# Antibody Fv variants against a PadR regulator

The target is a transcription regulator PadR N-terminal domain-containing protein from Bacilli.

Target sequence: MTQKLTEMLKGVLEGLVLEIISHQETYGYEITKSLNTLGFTEVVEGTVYTILLRLEKDQLVTITKKPSEKGPMRKFYRLNAAGQTALTDFWTRWTFLTTQMTTIKQQLEATDHD

Starting Fv, with heavy chain (HC) and light chain (LC) each numbered sequentially: VH: QVQLQESGPGLVKPSETLSLTCTVSGFSVRRAYLHWVRQAPGKGLEWLGVIYRKGITAYNTPFTSRLTISVDTSKNQFSLKLSSVTAADTAVYYCAREVNLVLQHWGQGTLVTVSS VL: EIVLTQSPDFQSVTPKEKVTITCRASQSIFNMLHWYQQKPDQSPKLLIKHAIQLESGIPSRFSGSGSGTDFTLTINSLEAEDAATYYCQQSSKEPYTFGQGTKLEIK

Predicted structure:
Amino acid sequence: MTQKLTEMLKGVLEGLVLEIISHQETYGYEITKSLNTLGFTEVVEGTVYTILLRLEKDQLVTITKKPSEKGPMRKFYRLNAAGQTALTDFWTRWTFLTTQMTTIKQQLEATDHD
Amino acid sequence: QVQLQESGPGLVKPSETLSLTCTVSGFSVRRAYLHWVRQAPGKGLEWLGVIYRKGITAYNTPFTSRLTISVDTSKNQFSLKLSSVTAADTAVYYCAREVNLVLQHWGQGTLVTVSS
Amino acid sequence: EIVLTQSPDFQSVTPKEKVTITCRASQSIFNMLHWYQQKPDQSPKLLIKHAIQLESGIPSRFSGSGSGTDFTLTINSLEAEDAATYYCQQSSKEPYTFGQGTKLEIK
Repeated sequence: MTQKLTEMLKGVLEGLVLEIISHQETYGYEITKSLNTLGFTEVVEGTVYTILLRLEKDQLVTITKKPSEKGPMRKFYRLNAAGQTALTDFWTRWTFLTTQMTTIKQQLEATDHD
Repeated sequence: QVQLQESGPGLVKPSETLSLTCTVSGFSVRRAYLHWVRQAPGKGLEWLGVIYRKGITAYNTPFTSRLTISVDTSKNQFSLKLSSVTAADTAVYYCAREVNLVLQHWGQGTLVTVSS
Repeated sequence: EIVLTQSPDFQSVTPKEKVTITCRASQSIFNMLHWYQQKPDQSPKLLIKHAIQLESGIPSRFSGSGSGTDFTLTINSLEAEDAATYYCQQSSKEPYTFGQGTKLEIK
């Protein structure tokens, strides 16, 4: 159950993280909490941090380090222009995939004869 | 009900800056993807650019040095500035809102004439 | 930049005929192809989104098909009010681009 949903999410989580970042400057814990609240309860901070490291390496985000009152500096993430392009590309691919899955299902249900 | 309305001067002198405002209702400009498109008289549609969230913009290549798109969240408006205009910039200017990768909602358009 | 080429540029048609307008993209745009109708002195009106999806309020005589690079707008039984210019538009990649337009007139 959990592992089967996780397998389906491998292609989507990066896009969801990009979407969350596009709304407001944010950081790993807050992104994880947002995903969990939206029903992705098996997503853990470690997974989100791995994605954030990849976004940083690919130069899709701008990072600002901010001090905490009693703790170490915390990384806050914003999309840059390249990140917005990647987000648009994600939704393009997702919209295509979901439309084609619906079309395939409907076409097979409609073909009775010939 | 979603509505967009362009406003601004209908006549602009060559070399000056064309400035337009799109006033919207039924949604907030803060999170929306907002586009400008123009159409010269008797010609086709030409995409000018978009503003995404947090001030991220993308402009069509011929306009990158002259075009600025910006948002005023307090007035629920977004705007276009096109500098150094010529007669070639005479067109009807449309604002549009993107929903799910589609230019779903359009303003009525406003004609801007560039003339001495 | 992705070039969209419409065919035909112009067509004079008789009411109740079937009309087909094509749009070819210079590279794959998946299903990110949208169709608009524009009448004189009006803004473009969305007809079809994502290649095949009819917009709410648009008559069922309009339909869209295709994916990848080849797309078609069909008007199954032309009405007099369908005289307009039709544009395809892609949103798979910036800059967004439009076809050059197809003008339909009534004979």

Every structure and binding outcome here comes from calculation, not experiment.

## Trial 1: HC K54Q

HC K54, in CDR-H2, only grazes target S22, H23, Q24 and R78. What happens when it becomes glutamine?

Result: Predicted binding is improved, and HC K54Q enters the running best. Q54 rests against target Q24 and R78, with its backbone hydrogen-bonded to R78, while HC R53 gains packing on target S22. A neutral amide probably sits more comfortably beside the target's arginine than a positive charge does.

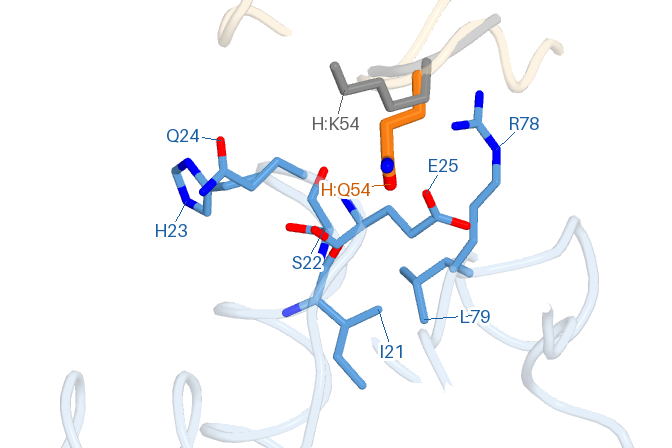
HC K54Q near target S22, H23, Q24 and R78, with the old side chain gray, the new one orange and the target residues blue. Each close-up shows one of several predicted models, with close polar atoms joined by dashes; a bond that most other predictions lack is treated as absent in the text.

## Trial 2: HC Y52A

In CDR-H2, HC Y52 lies against Q84 on a target helix. How does alanine compare?

Result: The variant ranks far lower than the running best, and no reliable complex is modelled. The loss of both ring and hydroxyl may leave this part of the interface unsupported.

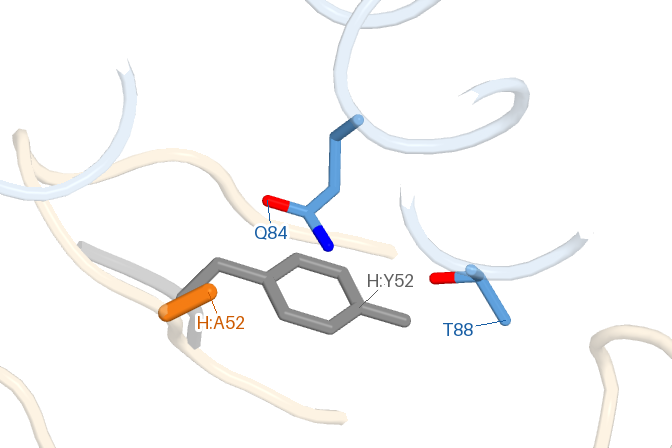
HC Y52A overlaid on the earlier pose, with target Q84 and T88.

## Trial 3: HC R53V

HC R53, also in CDR-H2, forms a salt bridge with target E19, and both hydrogen-bonds to and packs against target S22 and H23. What does valine do here?

Result: The calculation strongly disfavors it and cannot place the Fv with confidence. A likely reason is that a short, nonpolar side chain supplies neither arginine's charge nor its hydrogen bonds.

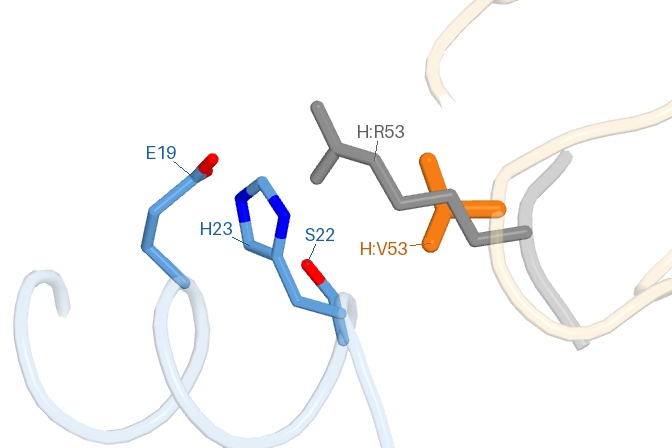
HC R53V overlaid on the earlier pose, with target E19, S22 and H23.

## Trial 4: HC Q54N

HC Q54 touches target Q24 and R78 and bonds to the latter through its backbone. Asparagine has the same amide on a side chain one carbon shorter. Does the length matter?

Result: Predicted binding is greatly reduced. N54 hydrogen-bonds to target Q84 instead, HC R31 and R53 lose their hydrogen bonds to target H23, and HC I56 comes away from target Q84. The shorter amide seems to find a different partner at its neighbors' expense.

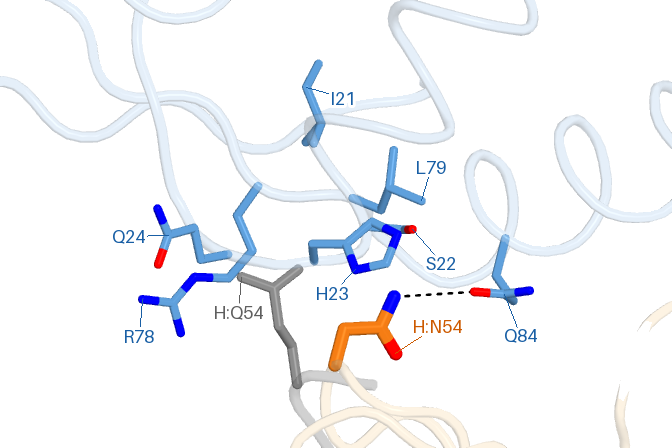
HC Q54N with target H23, Q24, R78 and Q84.

## Trial 5: HC R53F

HC R53 reaches target E19, S22 and H23. How does a large aromatic side chain fare in its place?

Result: Phenylalanine ranks far worse, with no dependable pose. It cannot form the salt bridge or the hydrogen bonds, which suggests that bulk alone does not satisfy this polar patch.

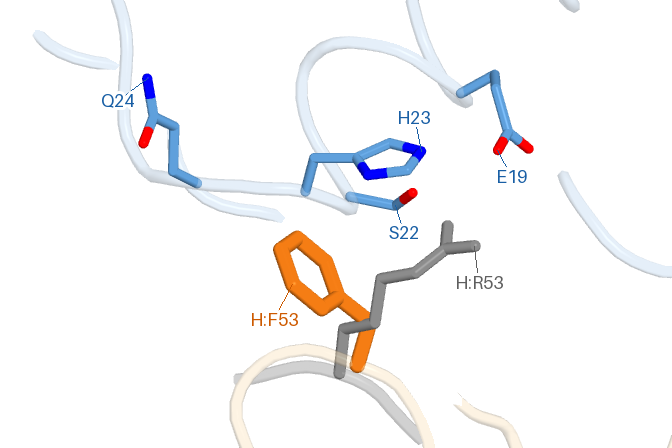
HC R53F overlaid on the earlier pose, with target E19, S22, H23 and Q24.

## Trial 6: HC Y52F

HC Y52 leans on target Q84. What follows if the ring stays and only the hydroxyl goes?

Result: This mutation is heavily disfavored, and the placement of the Fv becomes uncertain. Together with the alanine variant, it points to a role for the hydroxyl, although the modelled contacts show no hydrogen bond to the target that would explain it.

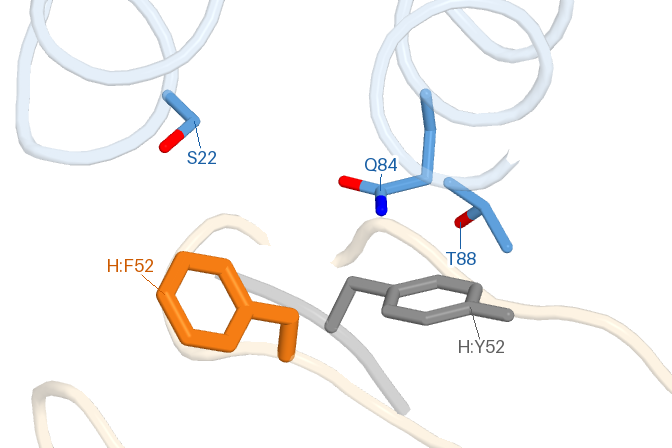
HC Y52F overlaid on the earlier pose, with target S22, Q84 and T88.

## Trial 7: HC R31K

HC R31, in CDR-H1, hydrogen-bonds to target H23. What is the effect of lysine, which is also positively charged?

Result: Predicted binding is essentially unchanged, and the running best keeps arginine. K31 only brushes target H23, so this particular hydrogen bond appears to add little.

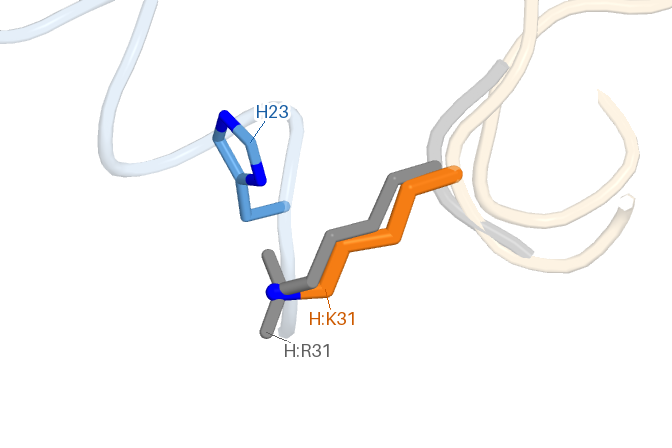
HC R31K beside target H23.

## Trial 8: LC M32I

LC M32, in CDR-L1, sits against T92 and T95 on a target helix. How does branched isoleucine compare with flexible methionine?

Result: LC M32I ranks higher and is carried forward with HC K54Q. I32 touches the same threonines, so no new partner accounts for the gain. Its stiffer, compact shape may fit their methyl groups more closely.

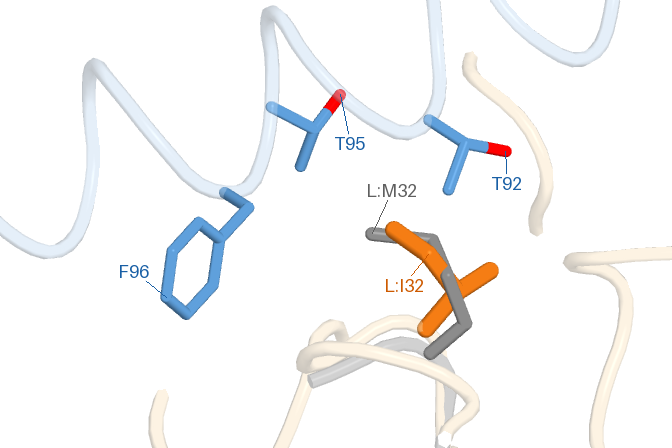
LC M32I with target T92, T95 and F96.

## Trial 9: LC I32H

LC I32 now covers target T92 and T95. What happens with histidine there?

Result: The design ranks far lower, and the calculation finds no convincing pose. A flat, polar ring probably matches this surface less well than the nonpolar side chain of either isoleucine or methionine.

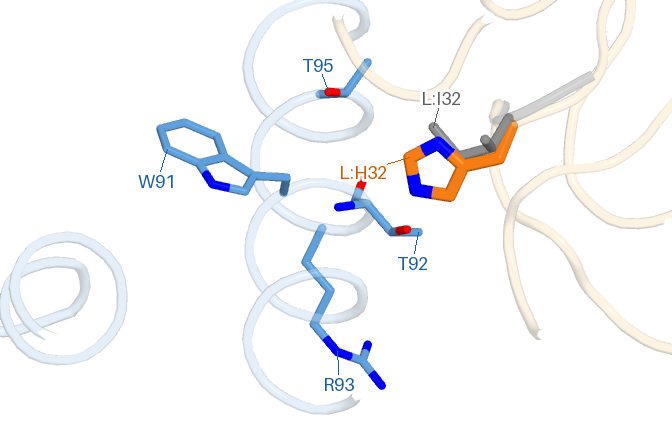
LC I32H overlaid on the earlier pose, with target W91, T92, R93 and T95.

## Trial 10: HC Q54G

In the running best, HC Q54 contacts target Q24 and makes its backbone hydrogen bond to target R78. What if the side chain is removed?

Result: Predicted binding is reduced. G54 holds no lasting contact with the target, and target H23 loses both its packing with HC R31 and its hydrogen bond to HC R53. Glycine may loosen the loop as well as giving up contact surface.

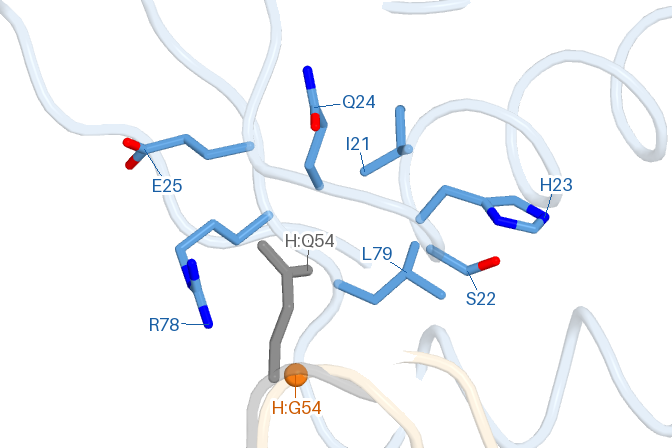
HC Q54G with target S22, H23, Q24 and R78.

## Trial 11: HC L101V

HC L101, in CDR-H3, nestles against the helical target residues W91 and T92. How does the smaller valine do?

Result: It ranks worse. V101 still meets target W91 but not T92, and LC F30 also loses touch with that threonine. LC Q53 gains a hydrogen bond to target T99, which apparently does not make up for valine's shorter reach.

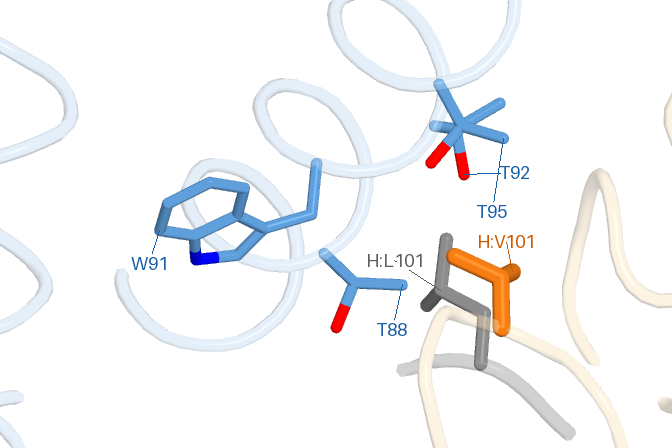
HC L101V with target T88, W91, T92 and T95.

## Trial 12: HC L101R

HC L101 offers target W91 and T92 a nonpolar surface. What does a long, charged arginine change?

Result: The calculation disfavors the mutation. R101 hydrogen-bonds to target T92 and to the backbone of target T88, but the packing that leucine made is gone. As with valine, new hydrogen bonds seem to be worth less here than a close hydrophobic fit.

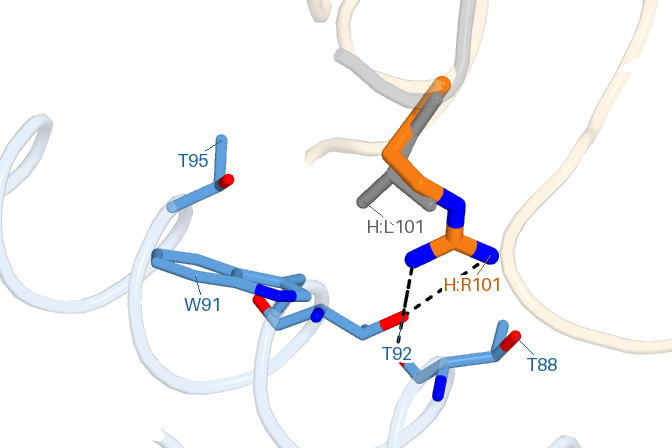
HC L101R with target T88, W91, T92 and T95.

## Trial 13: HC R53N

HC R53 pairs with target E19 and hydrogen-bonds to target S22 and H23. How does asparagine, polar but neutral, compare?

Result: Predicted binding is sharply reduced. N53 touches target S22 and bonds to its backbone, but engages neither E19 nor H23, and HC R31 stops packing against target H23. Polarity without arginine's length and charge appears insufficient.

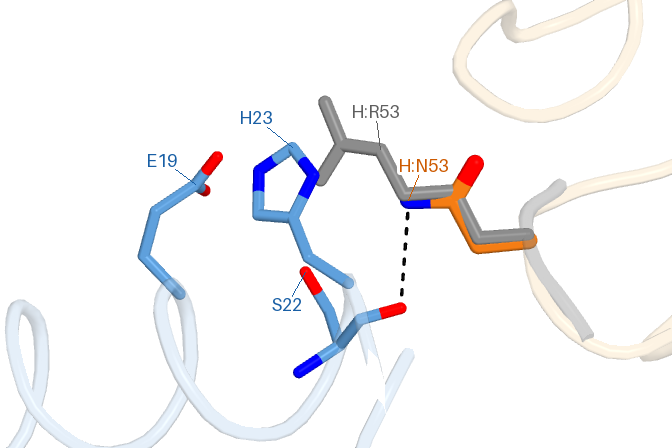
HC R53N with target E19, S22 and H23.

## Trial 14: HC R53G

The side chain of HC R53 spans target E19, S22 and H23. How does the design respond to glycine at this position?

Result: It ranks far worse. The Fv adopts a different pose, in which the G53 backbone hydrogen-bonds to target K66. This shift, along with the other substitutions here, suggests that arginine helps anchor the binding orientation.

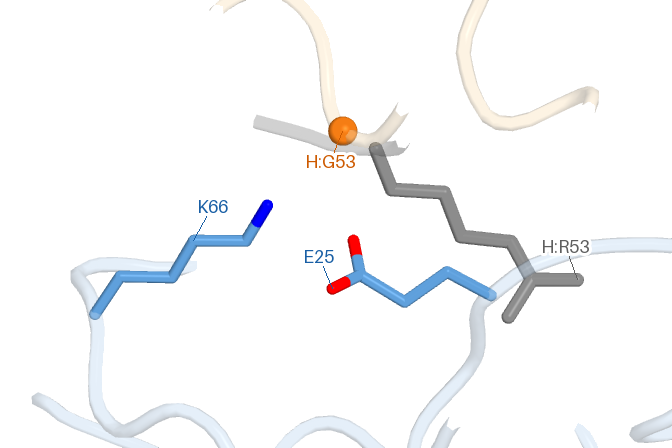
HC R53G with target E25 and K66, the old binder overlaid on the new pose.

## Trial 15: HC I56M

HC I56, in CDR-H2, lies across target L79, N80 and Q84, where a strand leads into a helix. What does methionine do there?

Result: The variant ranks lower. M56 keeps those contacts and adds target A81, but HC R31 loses its hydrogen bond and packing with target H23. The longer, unbranched side chain may alter how the heavy chain seats itself.

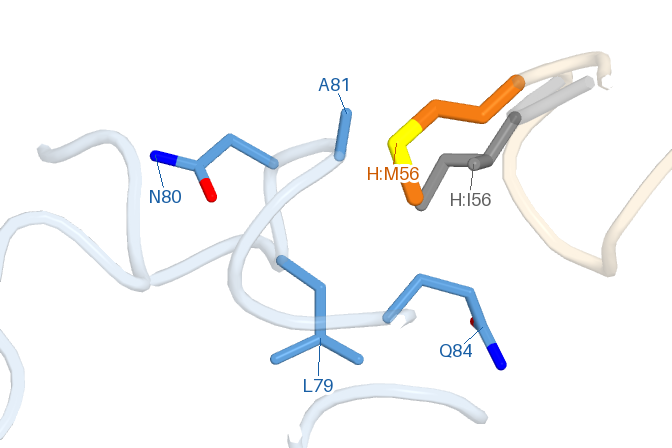
HC I56M with target L79, N80, A81 and Q84.

## Trial 16: LC S91N

LC S91, in CDR-L3, makes only glancing contact with target T88 and T92. Does asparagine make a difference?

Result: The calculation favors LC S91N, which joins HC K54Q and LC M32I in the running best. N91 has no persistent contact with the target, so the contacts do not explain the gain. An indirect effect on nearby loops is possible.

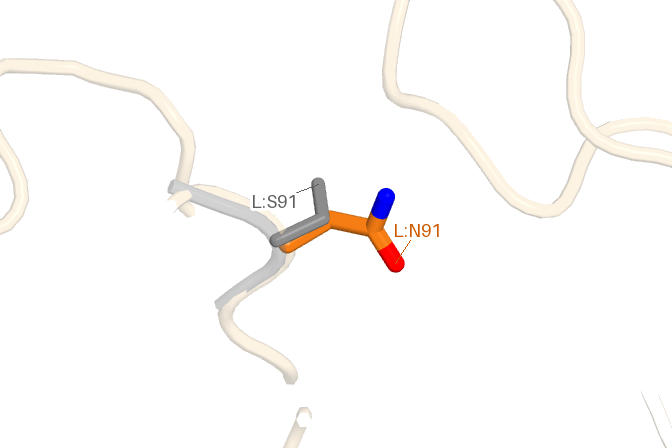
LC S91N, with no target residue close enough to be drawn.

## Trial 17: HC I56H

In the running best, HC I56 contacts target L79, N80, A81 and Q84. How does histidine fare on this surface?

Result: It ranks far lower. H56 hydrogen-bonds to the backbone of target L79 and touches L79 and N80, but leaves A81 and Q84. HC Q54 gains contact with target S22 and a bond to the target L79 backbone, while target H23 loses its contacts with HC R31 and its hydrogen bond to HC R53. Like methionine, histidine seems to disturb a fit that compact isoleucine supports.

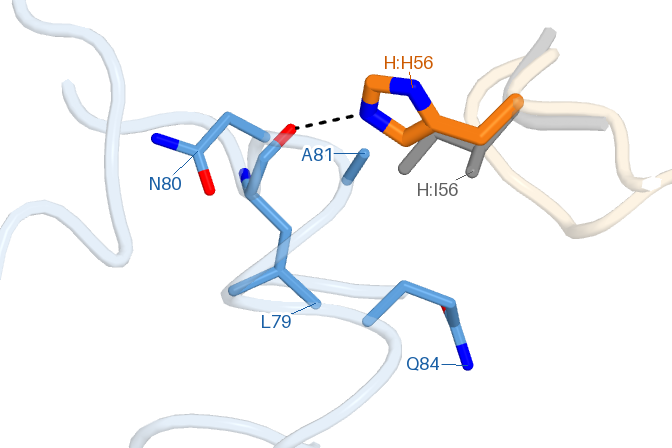
HC I56H with target L79, N80, A81 and Q84.

## Trial 18: LC I32M

LC I32 rests on target T92 and T95. With LC N91 now present, what does a return to methionine do?

Result: Predicted binding is reduced, so isoleucine stays. M32 meets the same threonines, but LC F30 loses contact with target T92 and R93, and target T99 hydrogen-bonds to LC Q53 instead of LC N31. Isoleucine may therefore help by positioning its CDR-L1 neighbors.

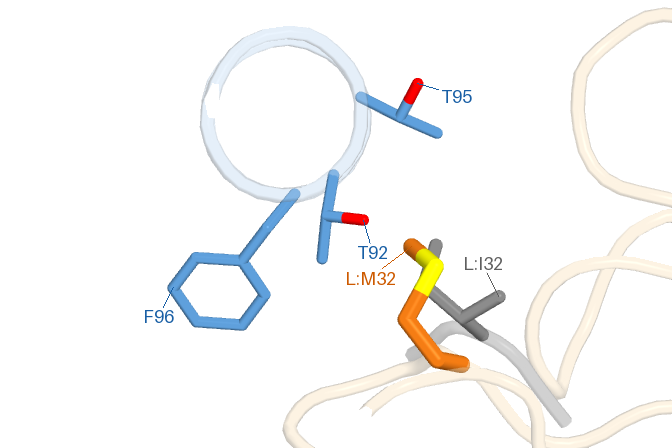
LC I32M with target T92, T95 and F96.

## The final design

The overall best carries HC K54Q, LC M32I and LC S91N. It ranks far higher than the start, and its interface is predicted with confidence.

Final sequences: VH: QVQLQESGPGLVKPSETLSLTCTVSGFSVRRAYLHWVRQAPGKGLEWLGVIYRQGITAYNTPFTSRLTISVDTSKNQFSLKLSSVTAADTAVYYCAREVNLVLQHWGQGTLVTVSS VL: EIVLTQSPDFQSVTPKEKVTITCRASQSIFNILHWYQQKPDQSPKLLIKHAIQLESGIPSRFSGSGSGTDFTLTINSLEAEDAATYYCQQNSKEPYTFGQGTKLEIK

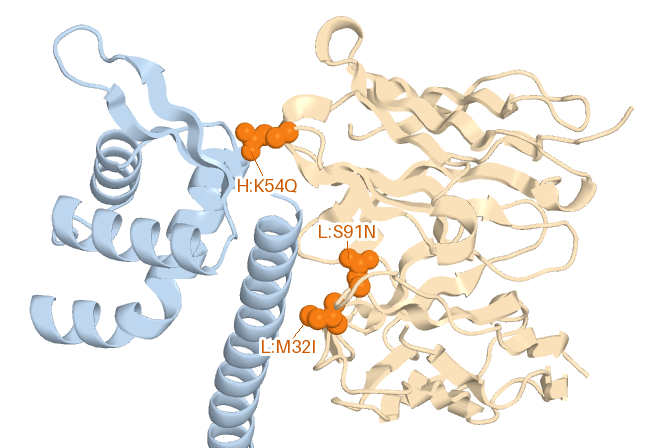
The whole final complex, with the target pale blue, the binder pale orange and the side chains that differ from the start as orange spheres.

## What this target wants from a binder

The predictions favor a closely specified CDR-H2. HC 53 needs arginine's reach and charge for target E19, S22 and H23, and HC 52 needs tyrosine, hydroxyl included, beside target Q84. Of the residues tried, a long, neutral glutamine at HC 54 best suits target Q24 and R78, and a branched isoleucine at HC 56 best suits the surface from target L79 to Q84.

Along the target helix bearing W91, T92 and T95, the predictions favor well-fitted aliphatic side chains: leucine at HC 101 and isoleucine at LC 32. LC F30, N31, H50 and I52 extend the modelled contact as far as target T99, though none is varied here. Asparagine is preferred to serine at LC 91 for reasons that remain unclear, and HC 31 accepts either arginine or lysine.

The calculation disfavors shortening HC 52, 53, 54 or 101, putting histidine or methionine at HC 56 or LC 32, and placing arginine at HC 101. An added hydrogen bond is no assurance of better predicted binding, especially when it costs existing packing or contacts made by neighboring residues.